Editing a minibinder against a ubiquinone-binding protein

The target was a ubiquinone-binding protein from Betaproteobacteria bacterium.

Target sequence: MKHVIRSVFTPHSASKMYALVNDVASYSKFLPWCSGGEVIEASDTRMKARVDIAYLGIQQSFTTNNALQQDKQIDLALVSGPFSKLTGQWRFTQLGDVGCKVEFELNYAFEGVIGSLVSPVFDRIAATFVDAFVKRADELDIS

Starting binder: SKSIPQLVDELLGDISDKPFKKFLAWLKKQAQKAFRAGSAREFRRLRRIYKKQLFGYLNQMQSKGIKVSESTLSHLVMLGEQLRRQGDIAAAN

Backbone model:
Amino acid sequence: MKHVIRSVFTPHSASKMYALVNDVASYSKFLPWCSGGEVIEASDTRMKARVDIAYLGIQQSFTTNNALQQDKQIDLALVSGPFSKLTGQWRFTQLGDVGCKVEFELNYAFEGVIGSLVSPVFDRIAATFVDAFVKRADELDIS
Amino acid sequence: SKSIPQLVDELLGDISDKPFKKFLAWLKKQAQKAFRAGSAREFRRLRRIYKKQLFGYLNQMQSKGIKVSESTLSHLVMLGEQLRRQGDIAAAN
């Protein structure tokens, strides 16, 4: 079982950061490990989405069912993928008009032969995940 | 509500990071100068600098394992709001 906790302060709004994280279909535009993303089902409070990884010789996909609290929180639960366990949480806290605090927690485990191959690649992905979204927000802040 | 000097003085008591304290002390002096001049332009400039640099200091503190309390965050938010408010007051003159 691996546990990742990352917290970052950013001048971007909670709404902007939430929207970036929730836009799975755009992940492949700026996440170098991501080869695709698809929103399978969505409502105001839930989203089922697939994320495709093509990185360091590994090609894998995973699907999560996400509970959504608009501009505040996204809770991730595993539907399918190489993980034996996957849960996660994004939290976005607006800081007046100066920015927001982005908090990310992820718990995951792999099993079997394929899991052993994927685990080190995913550890790298998880370690850089939050910073990639903040960087994307900076790139898009042109507007 | 608290004045910019009052907010900065409380933050200087809460924050141990010397580069961040130096920045806040500088900001206090510039804000007092802008206030005496009645300069909306200077307050807007100071707010832009504050927003641009604030999160670099906070993330640096966090990377060192220094926890940023909710009280400190509240005062930092209020400081940003006061820079905006003083700029608006100066522009009305």
């Amino acid at each position: 079982m691996k546990h990742v906790i990352r917290s970052v302060f950013t001048p971007h709004s909670a709404s902007k950061m939430y929207a970036l994280v929730n836009d799975v279909a755009s992940y492949s535009k700026f996440l170098p490990w991501c080869s695709g993303g698809e929103v399978i089902e969505a409502s105001d409070t839930r989203m089922k989405a697939r994320v495709d990884i093509a990185y360091l010789g590994i090609q894998q996909s995973f699907t999560t069912n996400n509970a959504l609290q608009q501009d505040k929180q996204i809770d991730l639960a595993l539907v399918s993928g190489p993980f034996s366990k996957l849960t996660g949480q994004w939290r976005f806290t607006q800081l007046g008009d100066v920015g927001c605090k982005v908090e990310f927690e992820l718990n995951y485990a792999f099993e079997g032969v394929i899991g052993s191959l994927v685990s080190p690649v995913f550890d790298r992905i998880a370690a850089t995940f939050v910073d990639a979204f903040v960087k994307r927000a900076d790139e898009l802040d042109i507007s | 509500s608290k004045s910019i000097p009052q907010l900065v003085d409380e933050l200087l008591g809460d924050i141990s990071d010397k580069p961040f304290k130096k920045f806040l002390a500088w900001l206090k002096k510039q804000a007092q100068k802008a206030f005496r001049a009645g300069s909306a332009r200077e307050f807007r400039r100071l707010r832009r600098i504050y927003k641009k640099q604030l999160f670099g200091y906070l993330n640096q503190m966090q990377s060192k394992g220094i926890k940023v309390s909710e009280s400190t965050l509240s005062h930092l938010v209020m400081l940003g709001e006061q820079l905006r408010r003083q700029g608006d007051i100066a522009a009305a003159n």

All structures and changes in binding described here were computed, and none was measured in an experiment.

Step 1. L58Y/N59Q changed neighbours on the binder's third helix. Both original residues lay against the target's F9, and N59 also hydrogen-bonded to its backbone. Computed binding went down sharply, so the starting design remained the current lead. The variant could not be placed reliably. Tyrosine may have crowded F9, or the longer glutamine may have overshot the backbone.

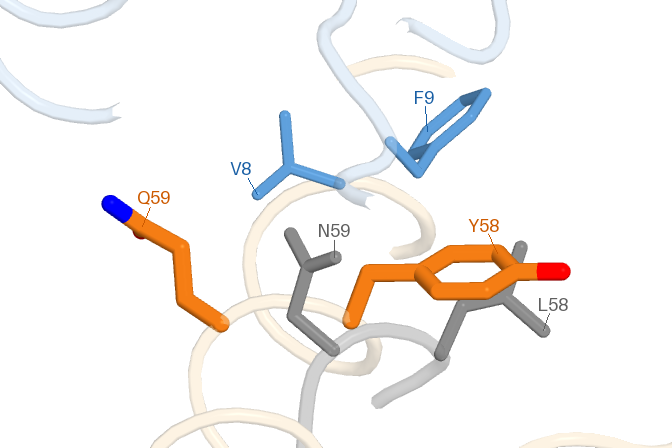
L58Y/N59Q near target V8 and F9, with old side chains in gray, new ones in orange and target residues in blue. Throughout, dashed lines are the polar contacts of just the one model drawn; the text goes by what most predictions agree on, which may be fewer bonds.

Step 2. L54I altered a third-helix leucine that rested on the target's V98. Predicted affinity increased greatly, and the edit was carried forward. Isoleucine only grazed V98, but the binder's R47 and E81 gained hydrogen bonds to the backbone of target D97, and its K51 switched from that backbone to V98's. Binder F55 lost touch with target L95 and G99. The benefit may have come from a shift in how the helices sat.

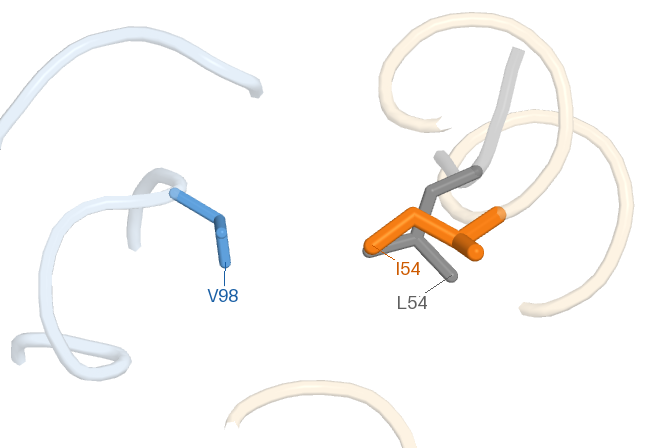
L54I beside target V98.

Step 3. F55Y/E81D edited the third-helix ring that covered target F9, T10, P11 and V98, and a fourth-helix glutamate bonded to the backbone of target D97. The modelled interaction got much weaker. Tyrosine lost V98, aspartate lost the hydrogen bond while staying near D97's negative charge, and binder K51 let go of the V98 backbone. A hydroxyl may suit this largely nonpolar patch poorly, and aspartate has less reach.

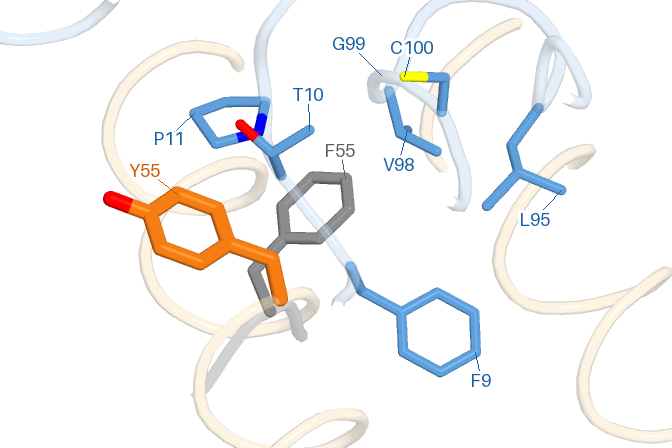
F55Y with target F9, T10, P11, L95 and V98.

Step 4. G56A/Q62L replaced a third-helix glycine with no lasting target contact and a glutamine that touched target S7 and bonded to its backbone. The pair was predicted to improve binding and became the current lead. L62 gave up the hydrogen bond but lay along the target strand at S7, V8 and F9, while A56 made no steady contact. Broader nonpolar packing could have helped, as could alanine's greater preference for a helix.

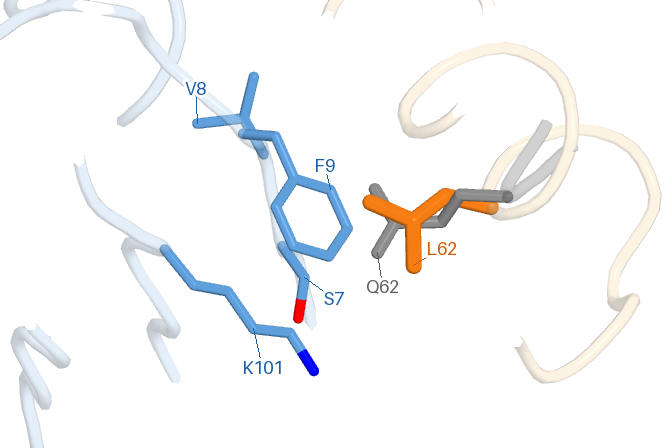
Q62L against target S7, V8 and F9.

Step 5. L58I/E81N changed the binder's leucine on target F9 and its glutamate near target D97. Predicted affinity decreased steeply, and the edits were dropped. No dependable bound arrangement emerged. Removing a negative charge near D97 might seem helpful, but any benefit was perhaps outweighed by asparagine's shorter reach or by isoleucine, which branches close to the backbone, fitting F9 poorly.

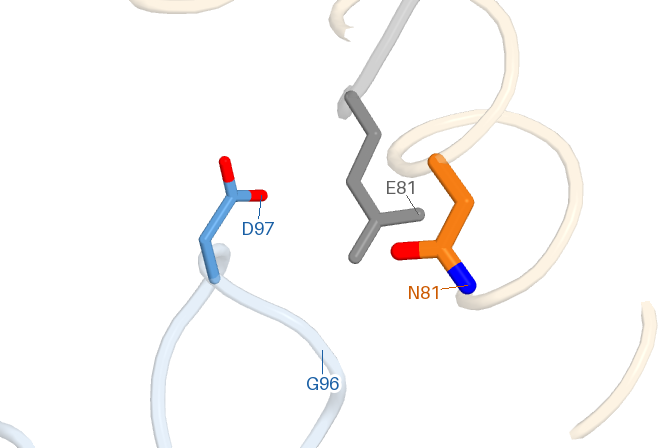
E81N near target G96 and D97.

Step 6. F55Y/L58M altered two binder residues that shared the target's F9, with F55 also reaching T10, P11 and V98. Computed binding fell a long way, and the binder's position became uncertain. This second large loss involving F55Y cast suspicion on the added hydroxyl, although trading leucine for flexible methionine could also have loosened the fit.

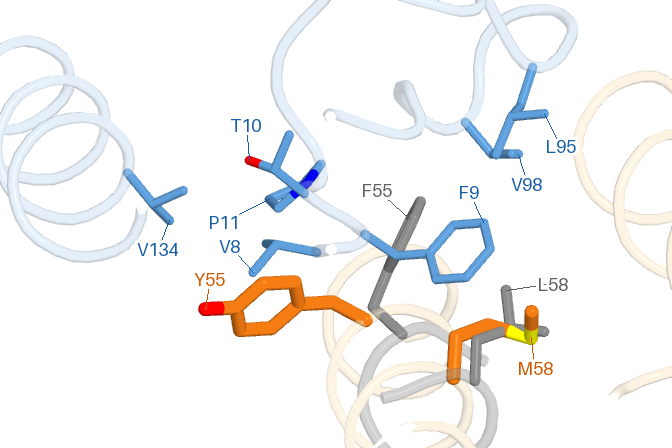
F55Y/L58M with target residues including F9, P11, L95 and V98.

Step 7. L58M/N59Y replaced the binder's leucine on target F9 and the asparagine bonded to F9's backbone. These edits were predicted to impair binding severely. The model found no convincing placement. Tyrosine is unlikely to reproduce the bond that a compact amide makes to a strand, but methionine's share of the loss was unknown.

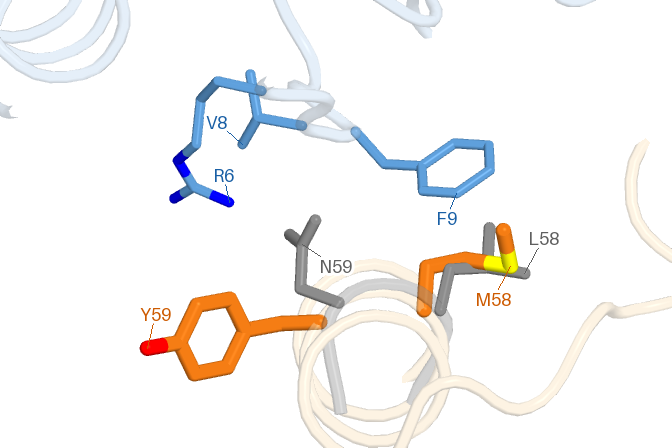
N59Y/L58M laid onto the earlier design's pose, near target R6, V8 and F9.

Step 8. F55V/N59L exchanged the binder's ring over target F9, T10, P11 and V98, along with its hydrogen-bonding partner for F9. The modelled interaction became far weaker, with no trustworthy complex to inspect. Valine was probably too small to span the patch, and a leucine side chain, though close to asparagine in size, cannot form hydrogen bonds.

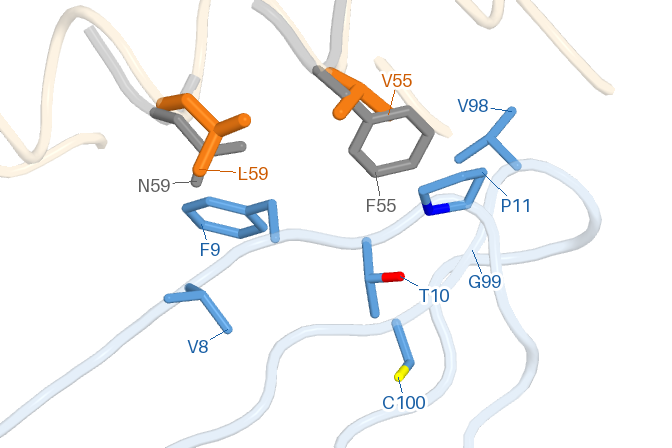
F55V/N59L with target F9, T10, P11 and V98.

Step 9. F35K/I54L changed a second-helix phenylalanine with no steady target contact and restored leucine where isoleucine had brushed target V98. Computed binding went up, making this the current lead. K35 still lacked a lasting contact, and L54 only skimmed V98. On the binder's fourth helix, V77 gained packing on target V98 and E81 on D97, while L73 left L95. The helices may have settled differently, but neither edit could be credited alone. Taken with step 2, the result showed that isoleucine was not required at position 54.

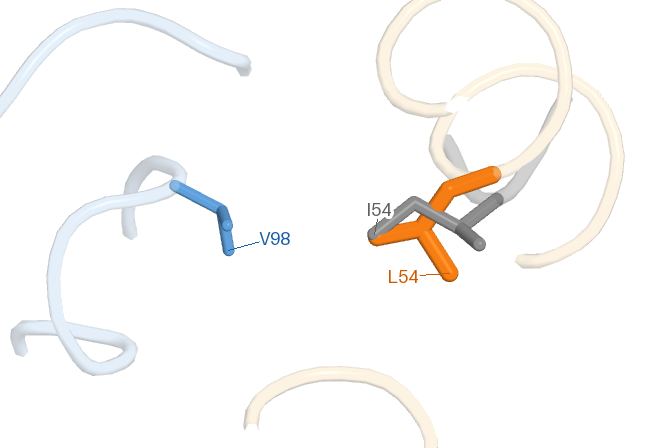
I54L beside target V98.

Step 10. K51Y/L73S replaced a third-helix lysine that lay on target V98 and bonded to its backbone, plus a fourth-helix leucine touching target F9. Predicted affinity decreased drastically, and the edits were discarded. The binding mode was unresolved. Tyrosine lacks lysine's flexible, charged tip, and small, polar serine would probably leave part of F9 uncovered.

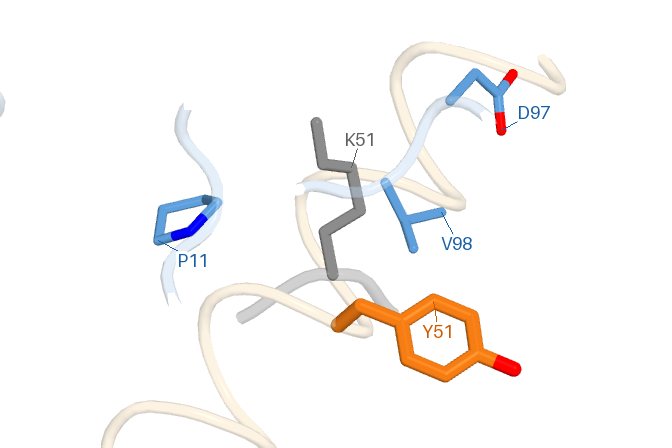
K51Y near target P11, D97 and V98.

Step 11. K51M/R84D edited the same lysine on target V98 and a fourth-helix arginine that formed a salt bridge with target D97. The modelled interaction got markedly weaker. Methionine kept the packing on V98 without the hydrogen bond, and D84 set a negative charge beside D97. Removing two positive charges near an acidic loop and turning attraction into repulsion probably explained the loss.

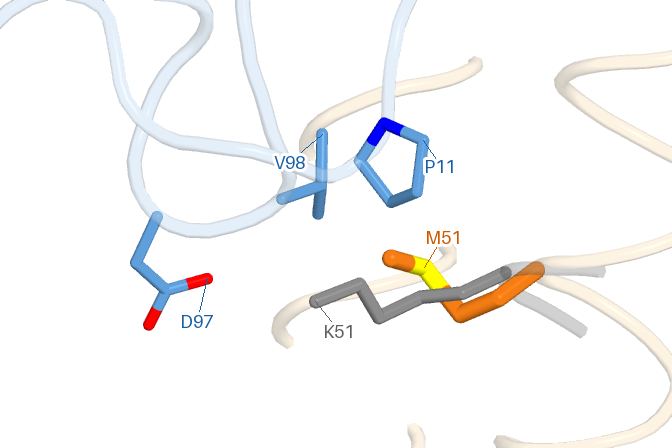
K51M near target P11, D97 and V98.

Step 12. L58W enlarged the binder's leucine on target F9. This single edit was predicted to impair binding heavily. Tryptophan touched F9, L95 and V98 on the target, but binder V77 lost its contact with V98. The large ring may have wedged into space the fourth helix needed, so reaching more of the target did not mean fitting it better.

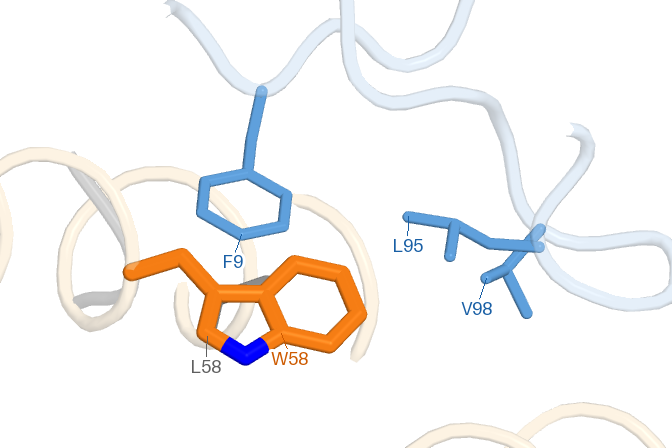
L58W among target F9, L95 and V98.

Step 13. G80S/E81D changed a fourth-helix glycine that grazed target D97 and V98, and the glutamate that packed on D97 and bonded to its backbone. Computed binding went down. Serine stayed marginal, and aspartate kept only the unfavorable closeness to D97's charge. Binder R47 lost its bond to the D97 backbone and V77 left target V98, although L73 regained target L95. The hold on the loop had apparently loosened.

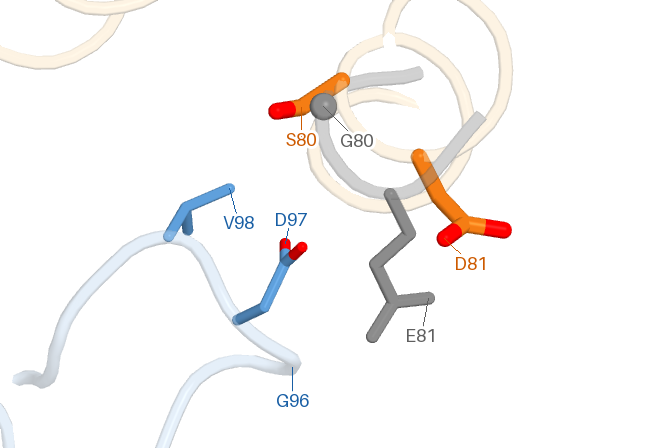
G80S/E81D near target G96, D97 and V98.

Step 14. F55H/N59A replaced the binder's phenylalanine over target F9, T10, P11 and V98, and its asparagine at F9's backbone. Predicted affinity decreased substantially, and the model could not settle on a placement. Histidine offers a smaller, more polar ring and alanine no side-chain hydrogen bond, so either could have undermined the contact.

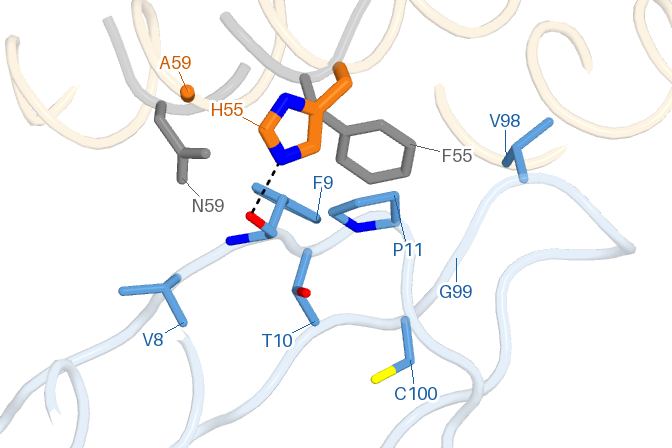
F55H/N59A with target F9, T10, P11 and V98.

Step 15. K51Y, now on its own, replaced the binder's lysine that packed on target V98 and bonded to its backbone. The modelled interaction got far weaker. Tyrosine kept the packing but not the bond. Binder F55 and L73 picked up target L95, while R47 lost the D97 backbone, L73 lost F9 and V77 lost V98. As with methionine in step 11, nonpolar contact seemed a poor substitute for lysine's charged hydrogen-bond donor.

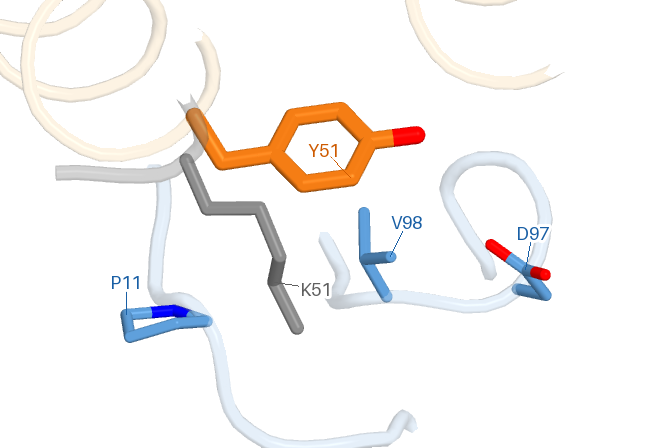
K51Y with target P11, D97 and V98.

Step 16. A56G/G87A changed residues on the binder's third and fourth helices, neither in steady contact with the target. Computed binding dropped sharply. Both positions still lacked such contact, yet binder K51 moved its bond from the V98 backbone to D97's, R47 lost its bond there, L62 left target V8, and F55 regained target L95 and G99. The cause was presumably indirect: glycine may have destabilized the third helix, or alanine may have crowded the fold.

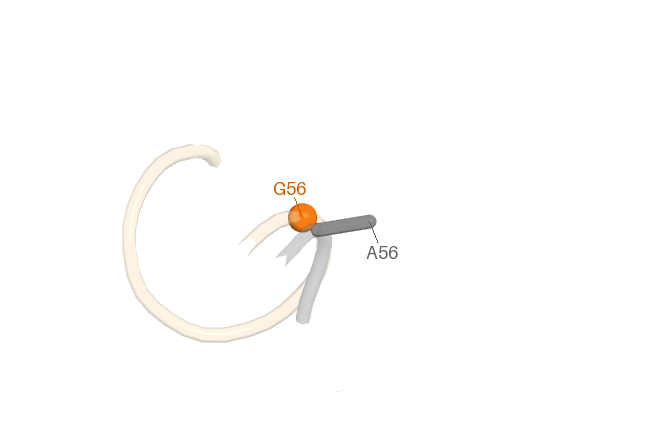
A56G, with no target residue close enough to be drawn.

Step 17. E81D alone shortened the binder's glutamate that packed on target D97 and bonded to its backbone. The edit was predicted to impair binding. Aspartate kept the hydrogen bond and stayed near the like charge, but lost the packing, and binder V77 left target V98. Glutamate's extra carbon therefore seemed useful. This edit could account for the decline in step 13, though perhaps only part of the larger one in step 3.

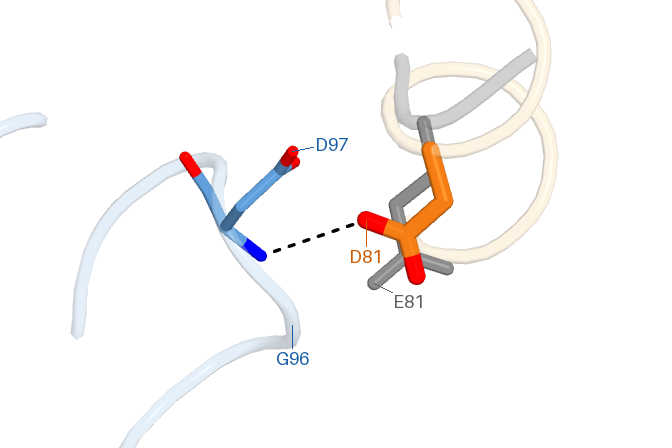
E81D beside target G96 and D97.

Step 18. L58V/L62W changed the binder's leucine on target F9 and its leucine along S7, V8 and F9. Predicted affinity decreased, and the current lead stood. Valine still reached F9, but tryptophan touched only S7. The bulky ring probably could not lie along the strand as leucine had, and the smaller valine may have added to the loss.

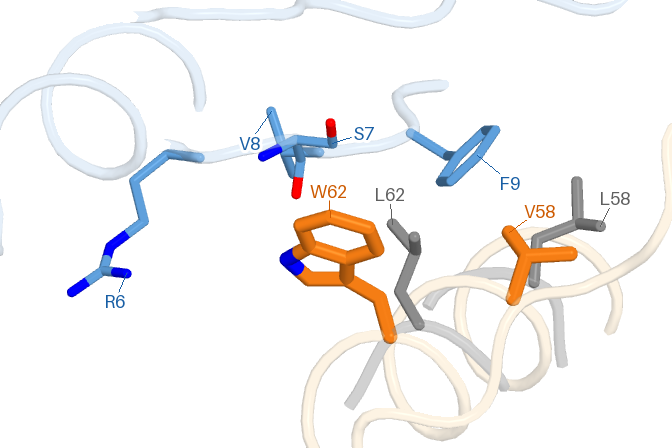
L58V/L62W near target R6, S7, V8 and F9.

Step 19. L62F/R84F replaced that same leucine along target S7, V8 and F9, and the binder's arginine paired with target D97. The modelled interaction got much weaker. F62 retained only S7 and F84 scarcely reached D97, while binder F55 regained target L95 and G99. The lost salt bridge and the reduced strand coverage were both plausible causes.

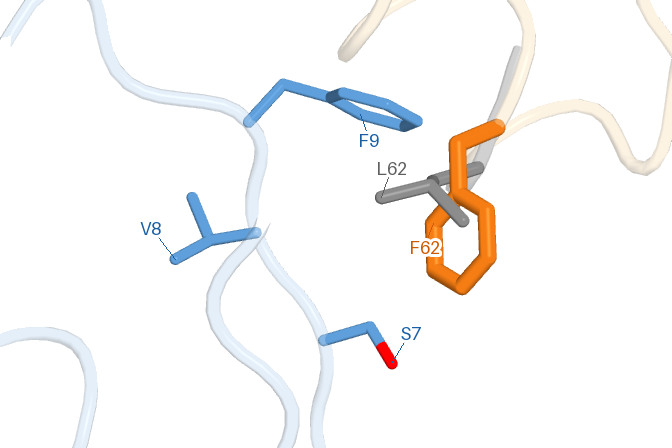
L62F near target S7, V8 and F9.

The best design overall came from step 9. With position 54 back to leucine, it differed from the start by F35K/G56A/Q62L. Its predicted binding was far stronger than the starting design's, and its interface was modelled with confidence.

Final binder: SKSIPQLVDELLGDISDKPFKKFLAWLKKQAQKAKRAGSAREFRRLRRIYKKQLFAYLNQMLSKGIKVSESTLSHLVMLGEQLRRQGDIAAAN

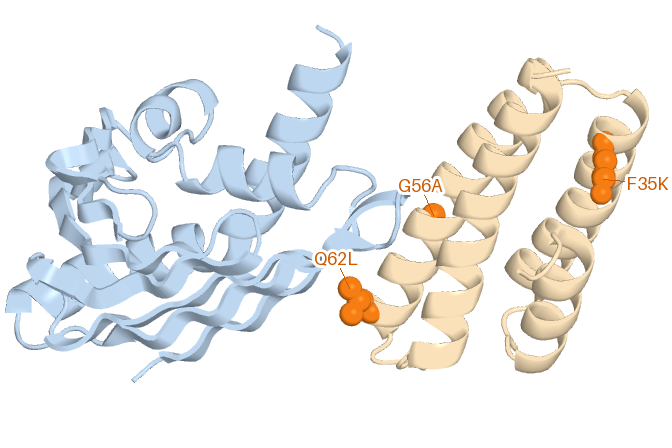
The whole final complex, with the target in pale blue, the binder in pale orange and side chains that differ from the start as orange spheres.

Against this target, the predictions favor a close nonpolar fit around F9 and the neighbouring strands. On the binder, that means phenylalanine at 55 spanning target F9 to P11 and V98, leucines at 58 and 73 against F9, leucine at 62 along S7 to F9, and valine at 77 on L95 and V98. A compact amide, N59, bonds to the F9 backbone.

At the target's D97 and V98, the predictions favor long charged side chains on the binder: R47 and R84 for salt bridges to D97, K51 for the V98 backbone, and glutamate over aspartate at 81, despite the nearby like charge. Away from direct contact, the best design kept K35, A56 and G87.

The clearest things to avoid, each predicted to weaken binding on its own, are tryptophan at binder position 58, tyrosine at 51 and aspartate at 81. Polar or smaller residues at 55, replacements for N59, aromatic rings at 62 and removal of the positive charge at 84 also look unfavorable, though these were tried only alongside other edits.